# Nanobody recognition of a Microbacterium three-helix bundle protein

The target was a three-helix bundle dimerization domain-containing protein from Microbacterium.

Target sequence: MSATNPHDEYEALLYATERLLRRFPDVAEEAILQLIAGEVATFDHAKFRDYVPVLVEGRVRRQLQRTARGTAADTLLAS

Starting nanobody, numbered sequentially along the chain: DVQLVESGGGLVQPGGSLRLSCAASESFLSGGVIAWYRQGPGEQRELVAVIDDRGLAAYADSVKGRFTISRDNAKNMVYLLMSNLRPEDTAVYYCNRGRDAPWGQGTQVTVSS

Here is the predicted structure of the unmutated complex.
Amino acid sequence: MSATNPHDEYEALLYATERLLRRFPDVAEEAILQLIAGEVATFDHAKFRDYVPVLVEGRVRRQLQRTARGTAADTLLAS
Amino acid sequence: DVQLVESGGGLVQPGGSLRLSCAASESFLSGGVIAWYRQGPGEQRELVAVIDDRGLAAYADSVKGRFTISRDNAKNMVYLLMSNLRPEDTAVYYCNRGRDAPWGQGTQVTVSS
Repeated sequence: MSATNPHDEYEALLYATERLLRRFPDVAEEAILQLIAGEVATFDHAKFRDYVPVLVEGRVRRQLQRTARGTAADTLLAS
Repeated sequence: DVQLVESGGGLVQPGGSLRLSCAASESFLSGGVIAWYRQGPGEQRELVAVIDDRGLAAYADSVKGRFTISRDNAKNMVYLLMSNLRPEDTAVYYCNRGRDAPWGQGTQVTVSS
């Protein structure tokens, strides 16, 4: 979780991915990975990155929860 | 000319609650991510909670379910409501946008005597 260690960010994202996969077993792994990669990309120019895994997991989880409750969003997650 | 003022810390018994405040200039809160960090005795600074510009909040596992971060953009305030406090929550708490931004002095939270 250190702001200065890319290995810690990568490891935190792996654990976040595992948690998301466990919580949303009906969503394809590739779809979850694509959502995570997309959210990480929004921080490509961030100076401080220690919160990135926490925010990425939160954003993806919220999006998946909204999709589970609404049929219109299911198509976006399948891409 | 951005200033950070943390407040709301104090001495509280285990199980108690405190609300921390982070007051900043309008430009500091007008965009971007605001986070709370803490540093306990002999420990590294750790991220506690974060809120993005859309109001989505996320938390470290150690405080999930007990702490709530919120923002009031009209007042340029970010808050951390801490509930069910434990001795391990004892720390100086800071709010910040990034390492190169001005750090406030922090506010001390002490749980137990």

All structures and binding effects described here were predicted by computation, not measured in experiments.

## CDR2 and the target's arginines

The first candidate combined V33I, L56Y, Y59V and G98L, and its predicted affinity decreased. In the starting nanobody, Val33 of CDR1 rested on target Tyr51 and Leu55, while Leu56 of CDR2 lay against target Gly58, Arg59 and Arg62. Binder Tyr59 and Gly98 only grazed the target. The candidate could not be placed reliably, so added bulk was just one possible cause.

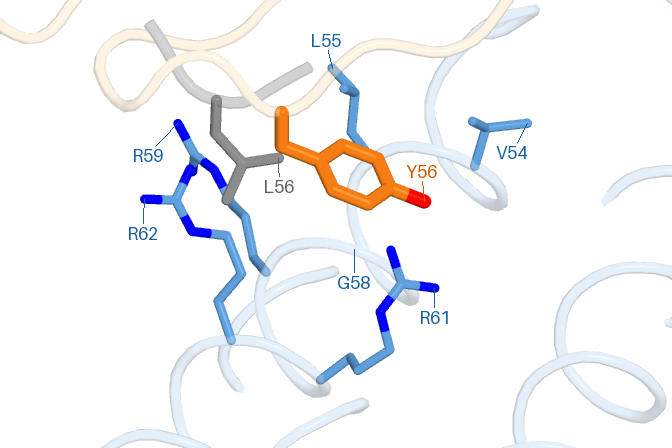
L56Y is shown near target Gly58, Arg59 and Arg62, with the old side chain gray, the new one orange and target residues blue. Each close-up shows one of several predicted models, with close polar atoms joined by dashes; the description keeps to bonds found in a majority of the models.

With A58E in CDR2 and A101S in CDR3, the nanobody was expected to be a weaker binder than the start. Binder Ala58 had touched target Val54, and Ala101 had no stable partner. The new complex was too uncertain to explain the decrease, and the start remained the running best.

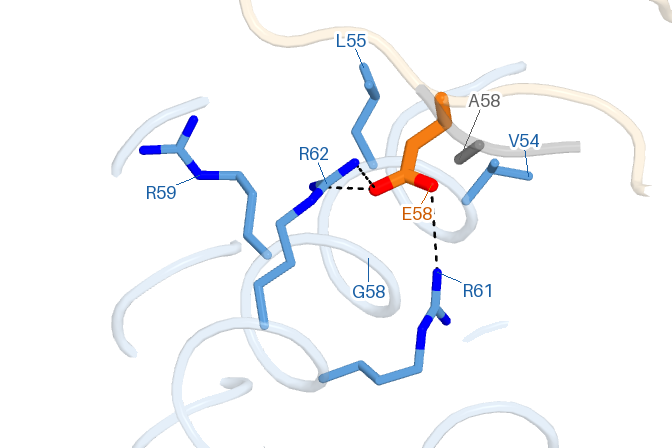
A58E is shown near target Val54, Arg61 and Arg62.

Predicted affinity increased when V33A, L56E, A58E and R99Q were made together. Binder Glu56 formed salt bridges with target Arg59 and Arg62, where leucine had offered only nonpolar contact. Glu58 paired with target Arg61 and Arg62 while lying along Val54, Leu55 and Gly58. In CDR3, Gln99 replaced a loosely engaged arginine, touched target Thr4, and hydrogen-bonded to Ser2 and, through a backbone bond, Asp50. Binder Ala33 kept target Tyr51 but lost Leu55.

Matching acids to the arginine cluster plausibly helped, although A58E had also appeared in the preceding candidate and evidently depended on its context. This candidate became the running best.

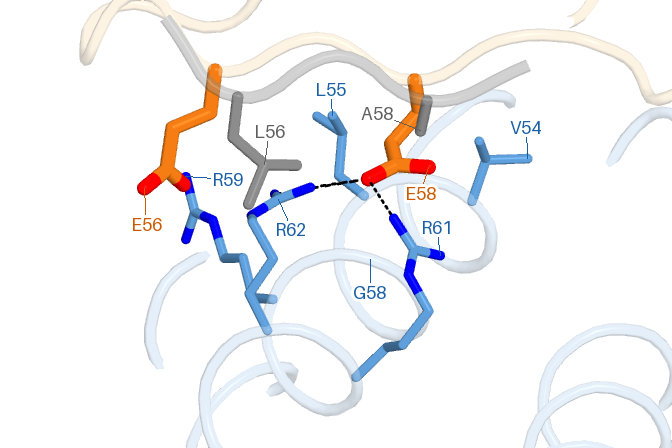
A58E and L56E are shown with target Arg59, Arg61 and Arg62.

## CDR3 and the aromatic patch

The single CDR3 mutation D100S gave a candidate expected to be a stronger binder, and it was carried forward. Binder Asp100 had pressed against target Phe48, which serine scarcely reached. Elsewhere, binder Ala35 and framework Tyr37 settled against target Tyr51, and Tyr37 switched its hydrogen bond from target Asp50 to Tyr51. Binder Arg97 lost a backbone bond to Tyr51, and Gln99 loosened against Asp50. Removing a charge from beside an aromatic ring may have allowed this reseating.

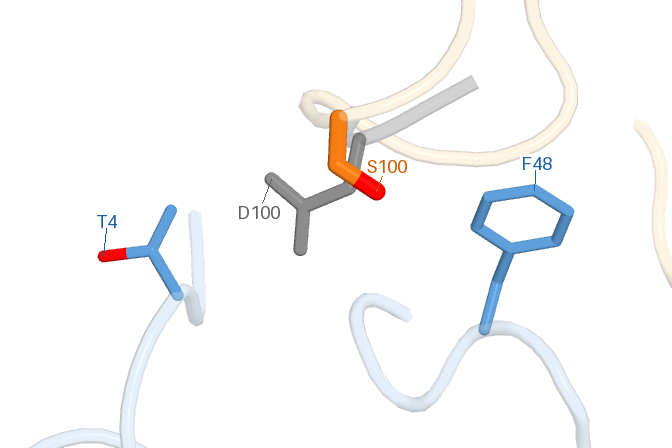
D100S is shown beside target Thr4 and Phe48.

R97F and A101E, both in CDR3, brought a large decrease in predicted affinity. Binder Arg97 had lain on target Phe48, close to the like charge of Lys47. Phenylalanine kept the Phe48 contact and added a backbone hydrogen bond to target Tyr51, but Glu101 lost the Phe48 contact that alanine had made. An acid may have suited this nonpolar neighborhood poorly, though the contacts did not fully account for so large a change.

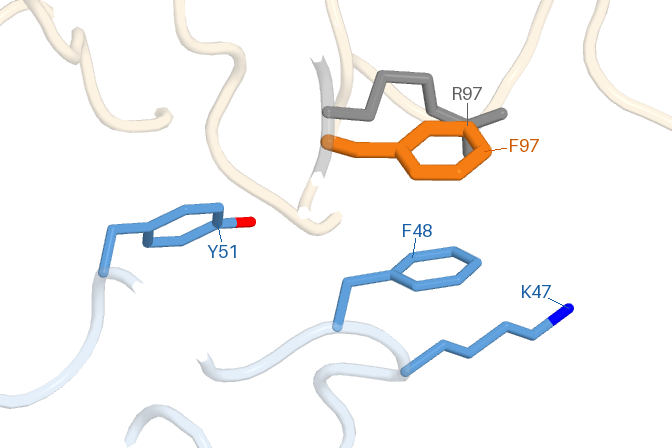
R97F is shown among target Lys47, Phe48 and Tyr51.

## Both flanks of the interface

A candidate carrying E56Y and Q99N was expected to be a much weaker binder than the running best. It yielded no dependable complex. Tyrosine could not supply the charge with which binder Glu56 had engaged target Arg59 and Arg62, and asparagine shortened a side chain that had reached target Ser2 and Thr4. Either change could have mattered.

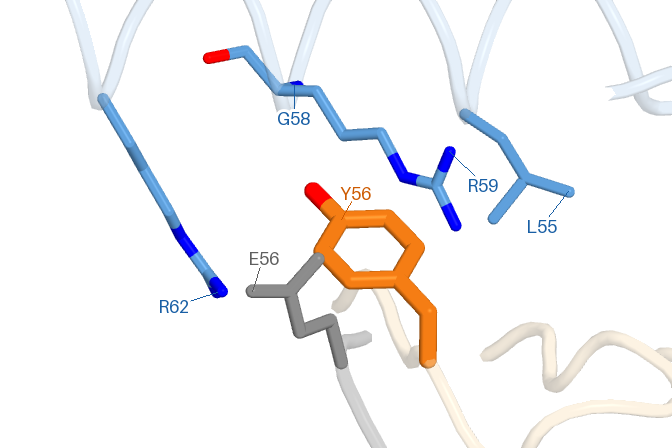
E56Y is shown near target Leu55, Arg59 and Arg62.

For A35I, R54E, E58D and A101F together, predicted affinity decreased sharply. The binding geometry was unresolved. Binder Ala35 and Ala101 had fitted against target Tyr51 and Phe48, respectively, so larger residues may have crowded those rings. The candidate also shortened the acid that paired with target Arg61 and Arg62, and reversed the charge of binder Arg54 beside target Arg59. These effects could not be separated.

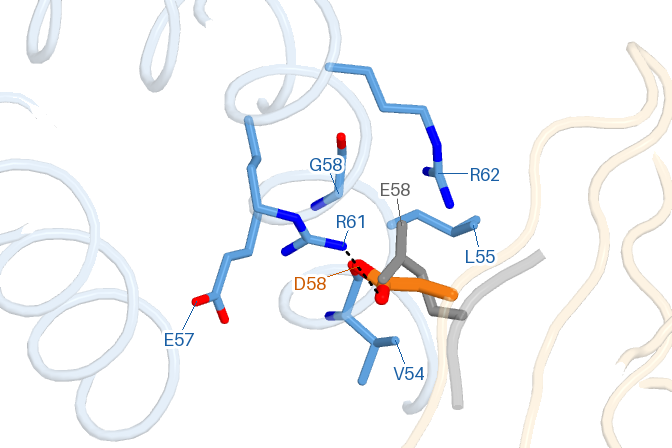
E58D is shown near target Val54, Arg61 and Arg62.

On its own, G98K in CDR3 decreased predicted affinity greatly. Binder Gly98 had made a backbone hydrogen bond with target Tyr51, and the lysine candidate had no trustworthy placement. Glycine takes little room and permits backbone angles that other residues resist, and either property may have been needed here.

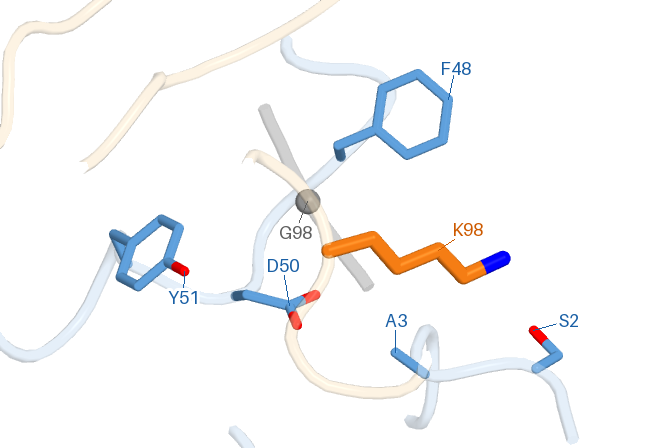
G98K is shown near target Phe48, Asp50 and Tyr51.

The CDR2 mutations D52Y, D53T and R54V, joined by Q99H, produced what was expected to be a far weaker binder. Binder Asp52 had contacted target Leu55 and paired with Arg59, an arginine that binder Arg54 also touched and Asp53 just brushed. Gln99 had engaged the target's N-terminus and Asp50. With both flanks altered and no reliable complex, the cause remained open, and the running best stood.

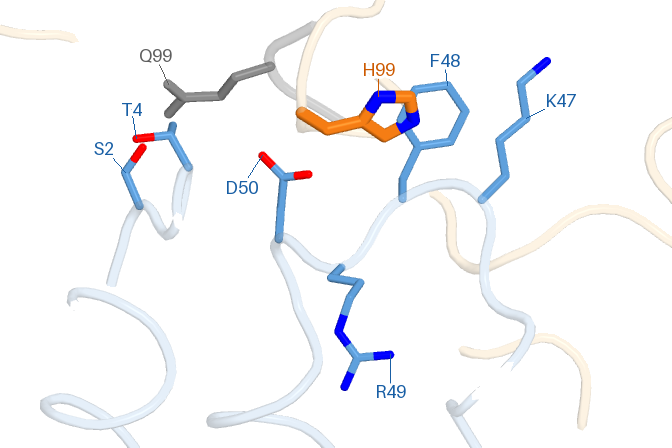
Q99H is shown near target Ser2, Thr4 and Asp50, with the variant laid onto the earlier design's pose.

## The rim and the target's N-terminus

Combining G32N, I34M, R54D and A101S increased predicted affinity. Binder Arg54 had placed a positive charge against target Arg59, and aspartate removed that likely repulsion without forming a stable contact itself. In CDR1, Asn32 came lightly against target Phe48 and Met34 stayed out of the interface, while Ser101 preserved alanine's contact with Phe48. Framework Tyr37 and Leu47 gained contacts at the target's N-terminus, although binder Gln99 lost its bond to target Ser2 and Glu56 lay less closely on Arg62. Charge relief was a plausible but unisolated explanation, and the whole set entered the running best.

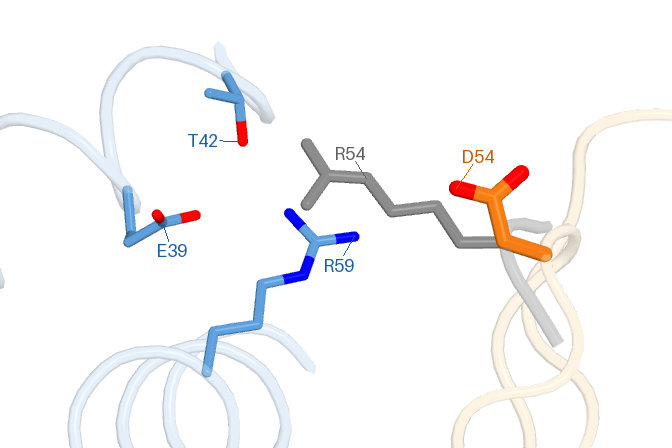
R54D is shown with target Glu39, Thr42 and Arg59.

Predicted affinity decreased steeply with Y59P and S101D. Proline lost the faint contact of binder Tyr59 with target Met1, Asp101 left target Phe48, and binder Tyr37 and Leu47 lost contacts with the target's N-terminus. Aspartate thus behaved as glutamate had at position 101, although proline might also have distorted the strand leaving CDR2.

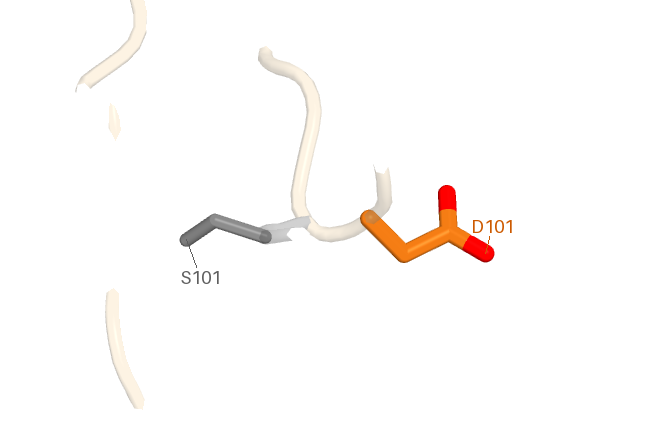
S101D is shown with the old binder laid onto the new pose and no target residue close enough to be drawn.

The candidate with L29I, E58D, Q99R and S100D was expected to bind much more weakly. Binder Asp58 retained the salt bridges to target Arg61 and Arg62 but lost Val54, suggesting that glutamate's length mattered as well as its charge. Arg99 kept the backbone bond to target Asp50 and hydrogen-bonded to Thr4, while Ile29 and Asp100 had no stable partners. Binder Asn32 moved onto target Phe48, but framework contacts with the target's N-terminus were lost. The candidate also undid the D100S mutation that the predictions had favored alone.

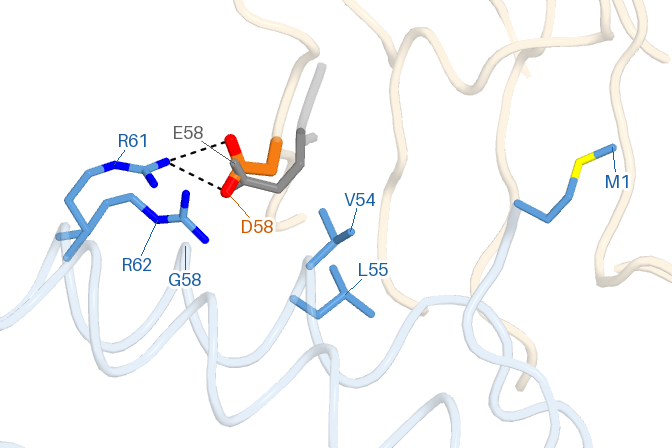
E58D is shown with target Val54, Arg61 and Arg62.

## Around target Tyr51 and Phe48

V50E, R97K, G98A and Q99K together caused a large decrease in predicted affinity. No credible complex emerged. Binder Val50 had sat against target Met1, Tyr51 and Leu55, a largely nonpolar setting where burying a carboxylate would probably be costly. The other mutations altered the CDR3 stretch facing target Phe48, Asp50 and Tyr51, including the glycine that had already proved sensitive.

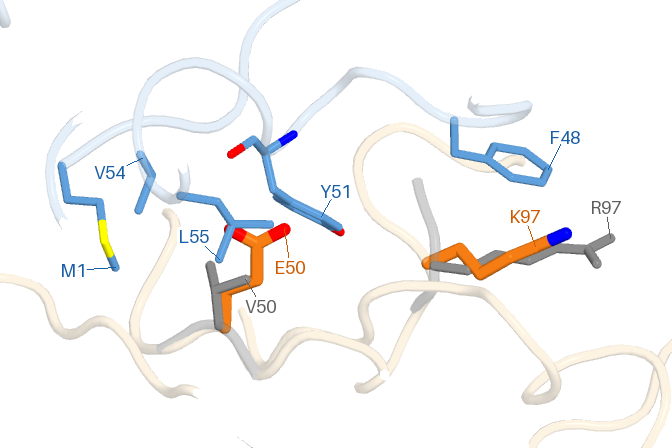
V50E and R97K are shown near target Phe48, Tyr51 and Leu55, with the variant laid onto the earlier design's pose.

After N96R and G98L in CDR3, the nanobody was expected to be a far weaker binder. Its position on the target shifted. Binder Arg96 lay on target Phe48 and lacked asparagine's backbone bond to Tyr51, which Leu98 now contacted. Binder Gln99 found target Phe43, Ala46 and Tyr51, but Ala35 lost its contact with Tyr51 and Tyr37 lost its hydrogen bond to it. The larger side chains seemed to have forced a poorer fit around this tyrosine.

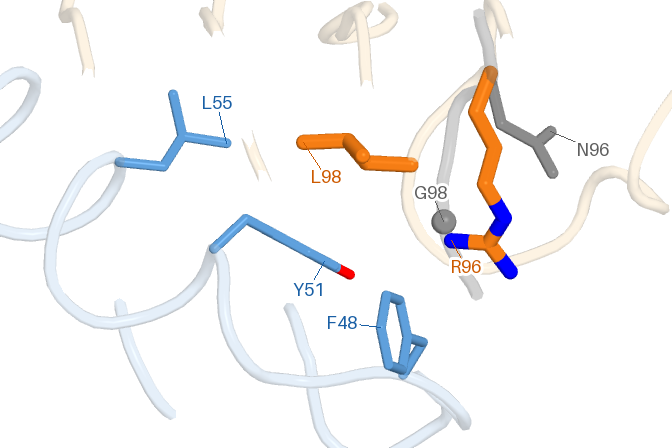
G98L and N96R are shown near target Phe48, Tyr51 and Leu55, with the old binder laid onto the new pose.

A candidate bearing N32Y, E56D, Q99K and S101A showed a marked decrease in predicted affinity. Binder Tyr32 gained contact with target Lys47 and Phe48, and Ala101 stayed on Phe48. Asp56, however, paired with target Arg59 in place of Arg62, and Lys99 kept the backbone bond to Asp50 while losing Ala3. Framework contacts with the target's N-terminus also fell away. The extra aromatic contact apparently did not offset these changes, and the running best was retained.

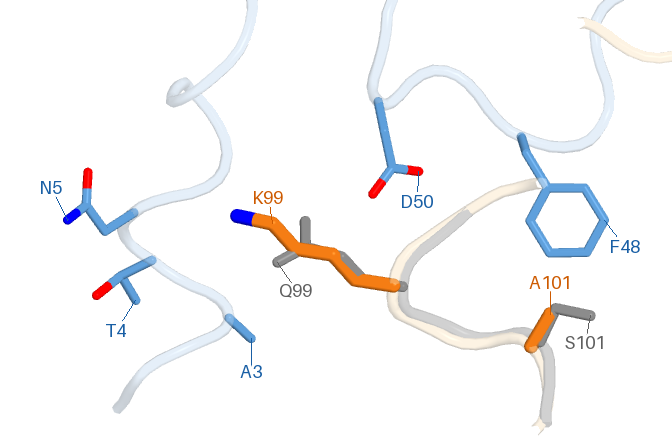
Q99K and S101A are shown near target Ala3, Phe48 and Asp50.

## CDR2 along the target helix

With D52N and Y59M, predicted affinity increased. Binder Asn52 stayed against target Leu55 but gave up aspartate's salt bridge to Arg59, which binder Glu56 now lay against and paired with. Met59 made no stable contact where tyrosine had brushed target Met1, and binder Ser101 left target Phe48. A neutral residue may have been easier to bury beside Leu55, but the contacts did not clearly explain the gain. Both mutations were carried forward.

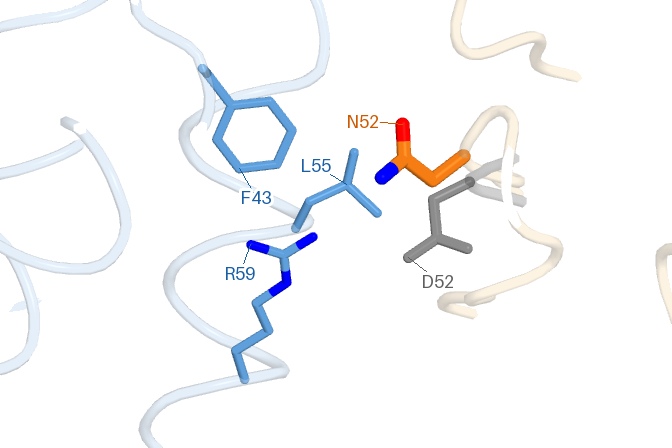
D52N is shown with target Phe43, Leu55 and Arg59.

The combination of E56Q, E58F, N96F and R97L was expected to be a much weaker binder than the running best. It could not be positioned with confidence. The mutations removed the glutamates that paired with target Arg59, Arg61 and Arg62, and replaced the CDR3 residues engaging target Tyr51 and Phe48. Loss of charge complementarity was a likely contributor.

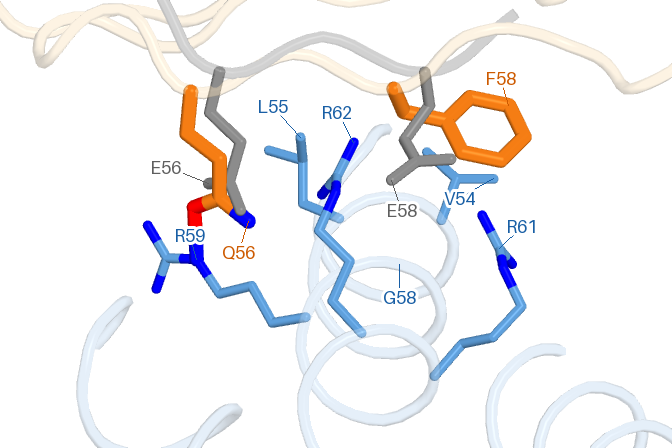
E58F and E56Q are shown near target Arg59, Arg61 and Arg62.

## The assembled interface

The best design overall carried G32N, V33A, I34M, D52N, R54D, L56E, A58E, Y59M, R99Q, D100S and A101S. It was expected to be a much stronger binder than the starting nanobody, and its interface was predicted with confidence.

Final sequence: DVQLVESGGGLVQPGGSLRLSCAASESFLSGNAMAWYRQGPGEQRELVAVINDDGEAEMADSVKGRFTISRDNAKNMVYLLMSNLRPEDTAVYYCNRGQSSPWGQGTQVTVSS

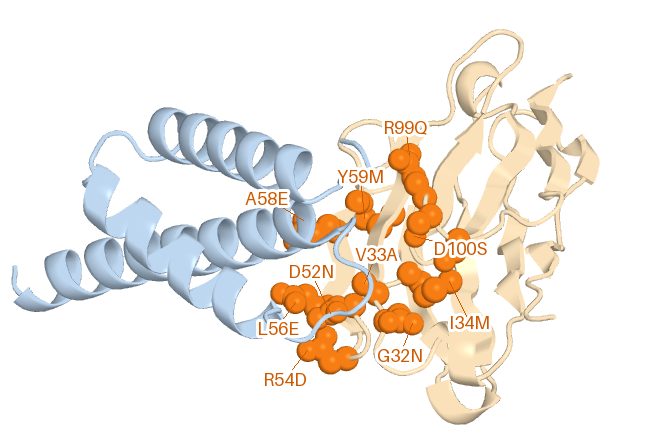
The whole final complex is shown with the target pale blue, the binder pale orange and side chains that differ from the start as orange spheres.

## What the target asked of a binder

The predictions favored a close fit around target Tyr51 and Leu55. The binder provided it with a small Ala35, nonpolar Leu47 and Val50, a hydrogen-bonding Tyr37 and a neutral Asn52. In CDR3, Asn96 and Gly98 made backbone bonds with target Tyr51, Gln99 did so with Asp50, and Arg97 lay on Phe48. At target Arg59, Arg61 and Arg62, the predictions favored glutamates at binder positions 56 and 58, long enough to combine salt bridges with surface contact. Binder Lys64 remained near the like charge of target Arg61, and no candidate tested its replacement.

The predictions most directly supported keeping glycine at binder position 98 and choosing serine over aspartate at 100, since those mutations were tested alone. On the weaker evidence of combined mutations, they argued against shortening or neutralizing the glutamates, keeping a positive charge at binder position 54, placing acids at 50 or 101, and adding bulk at 35 or 96.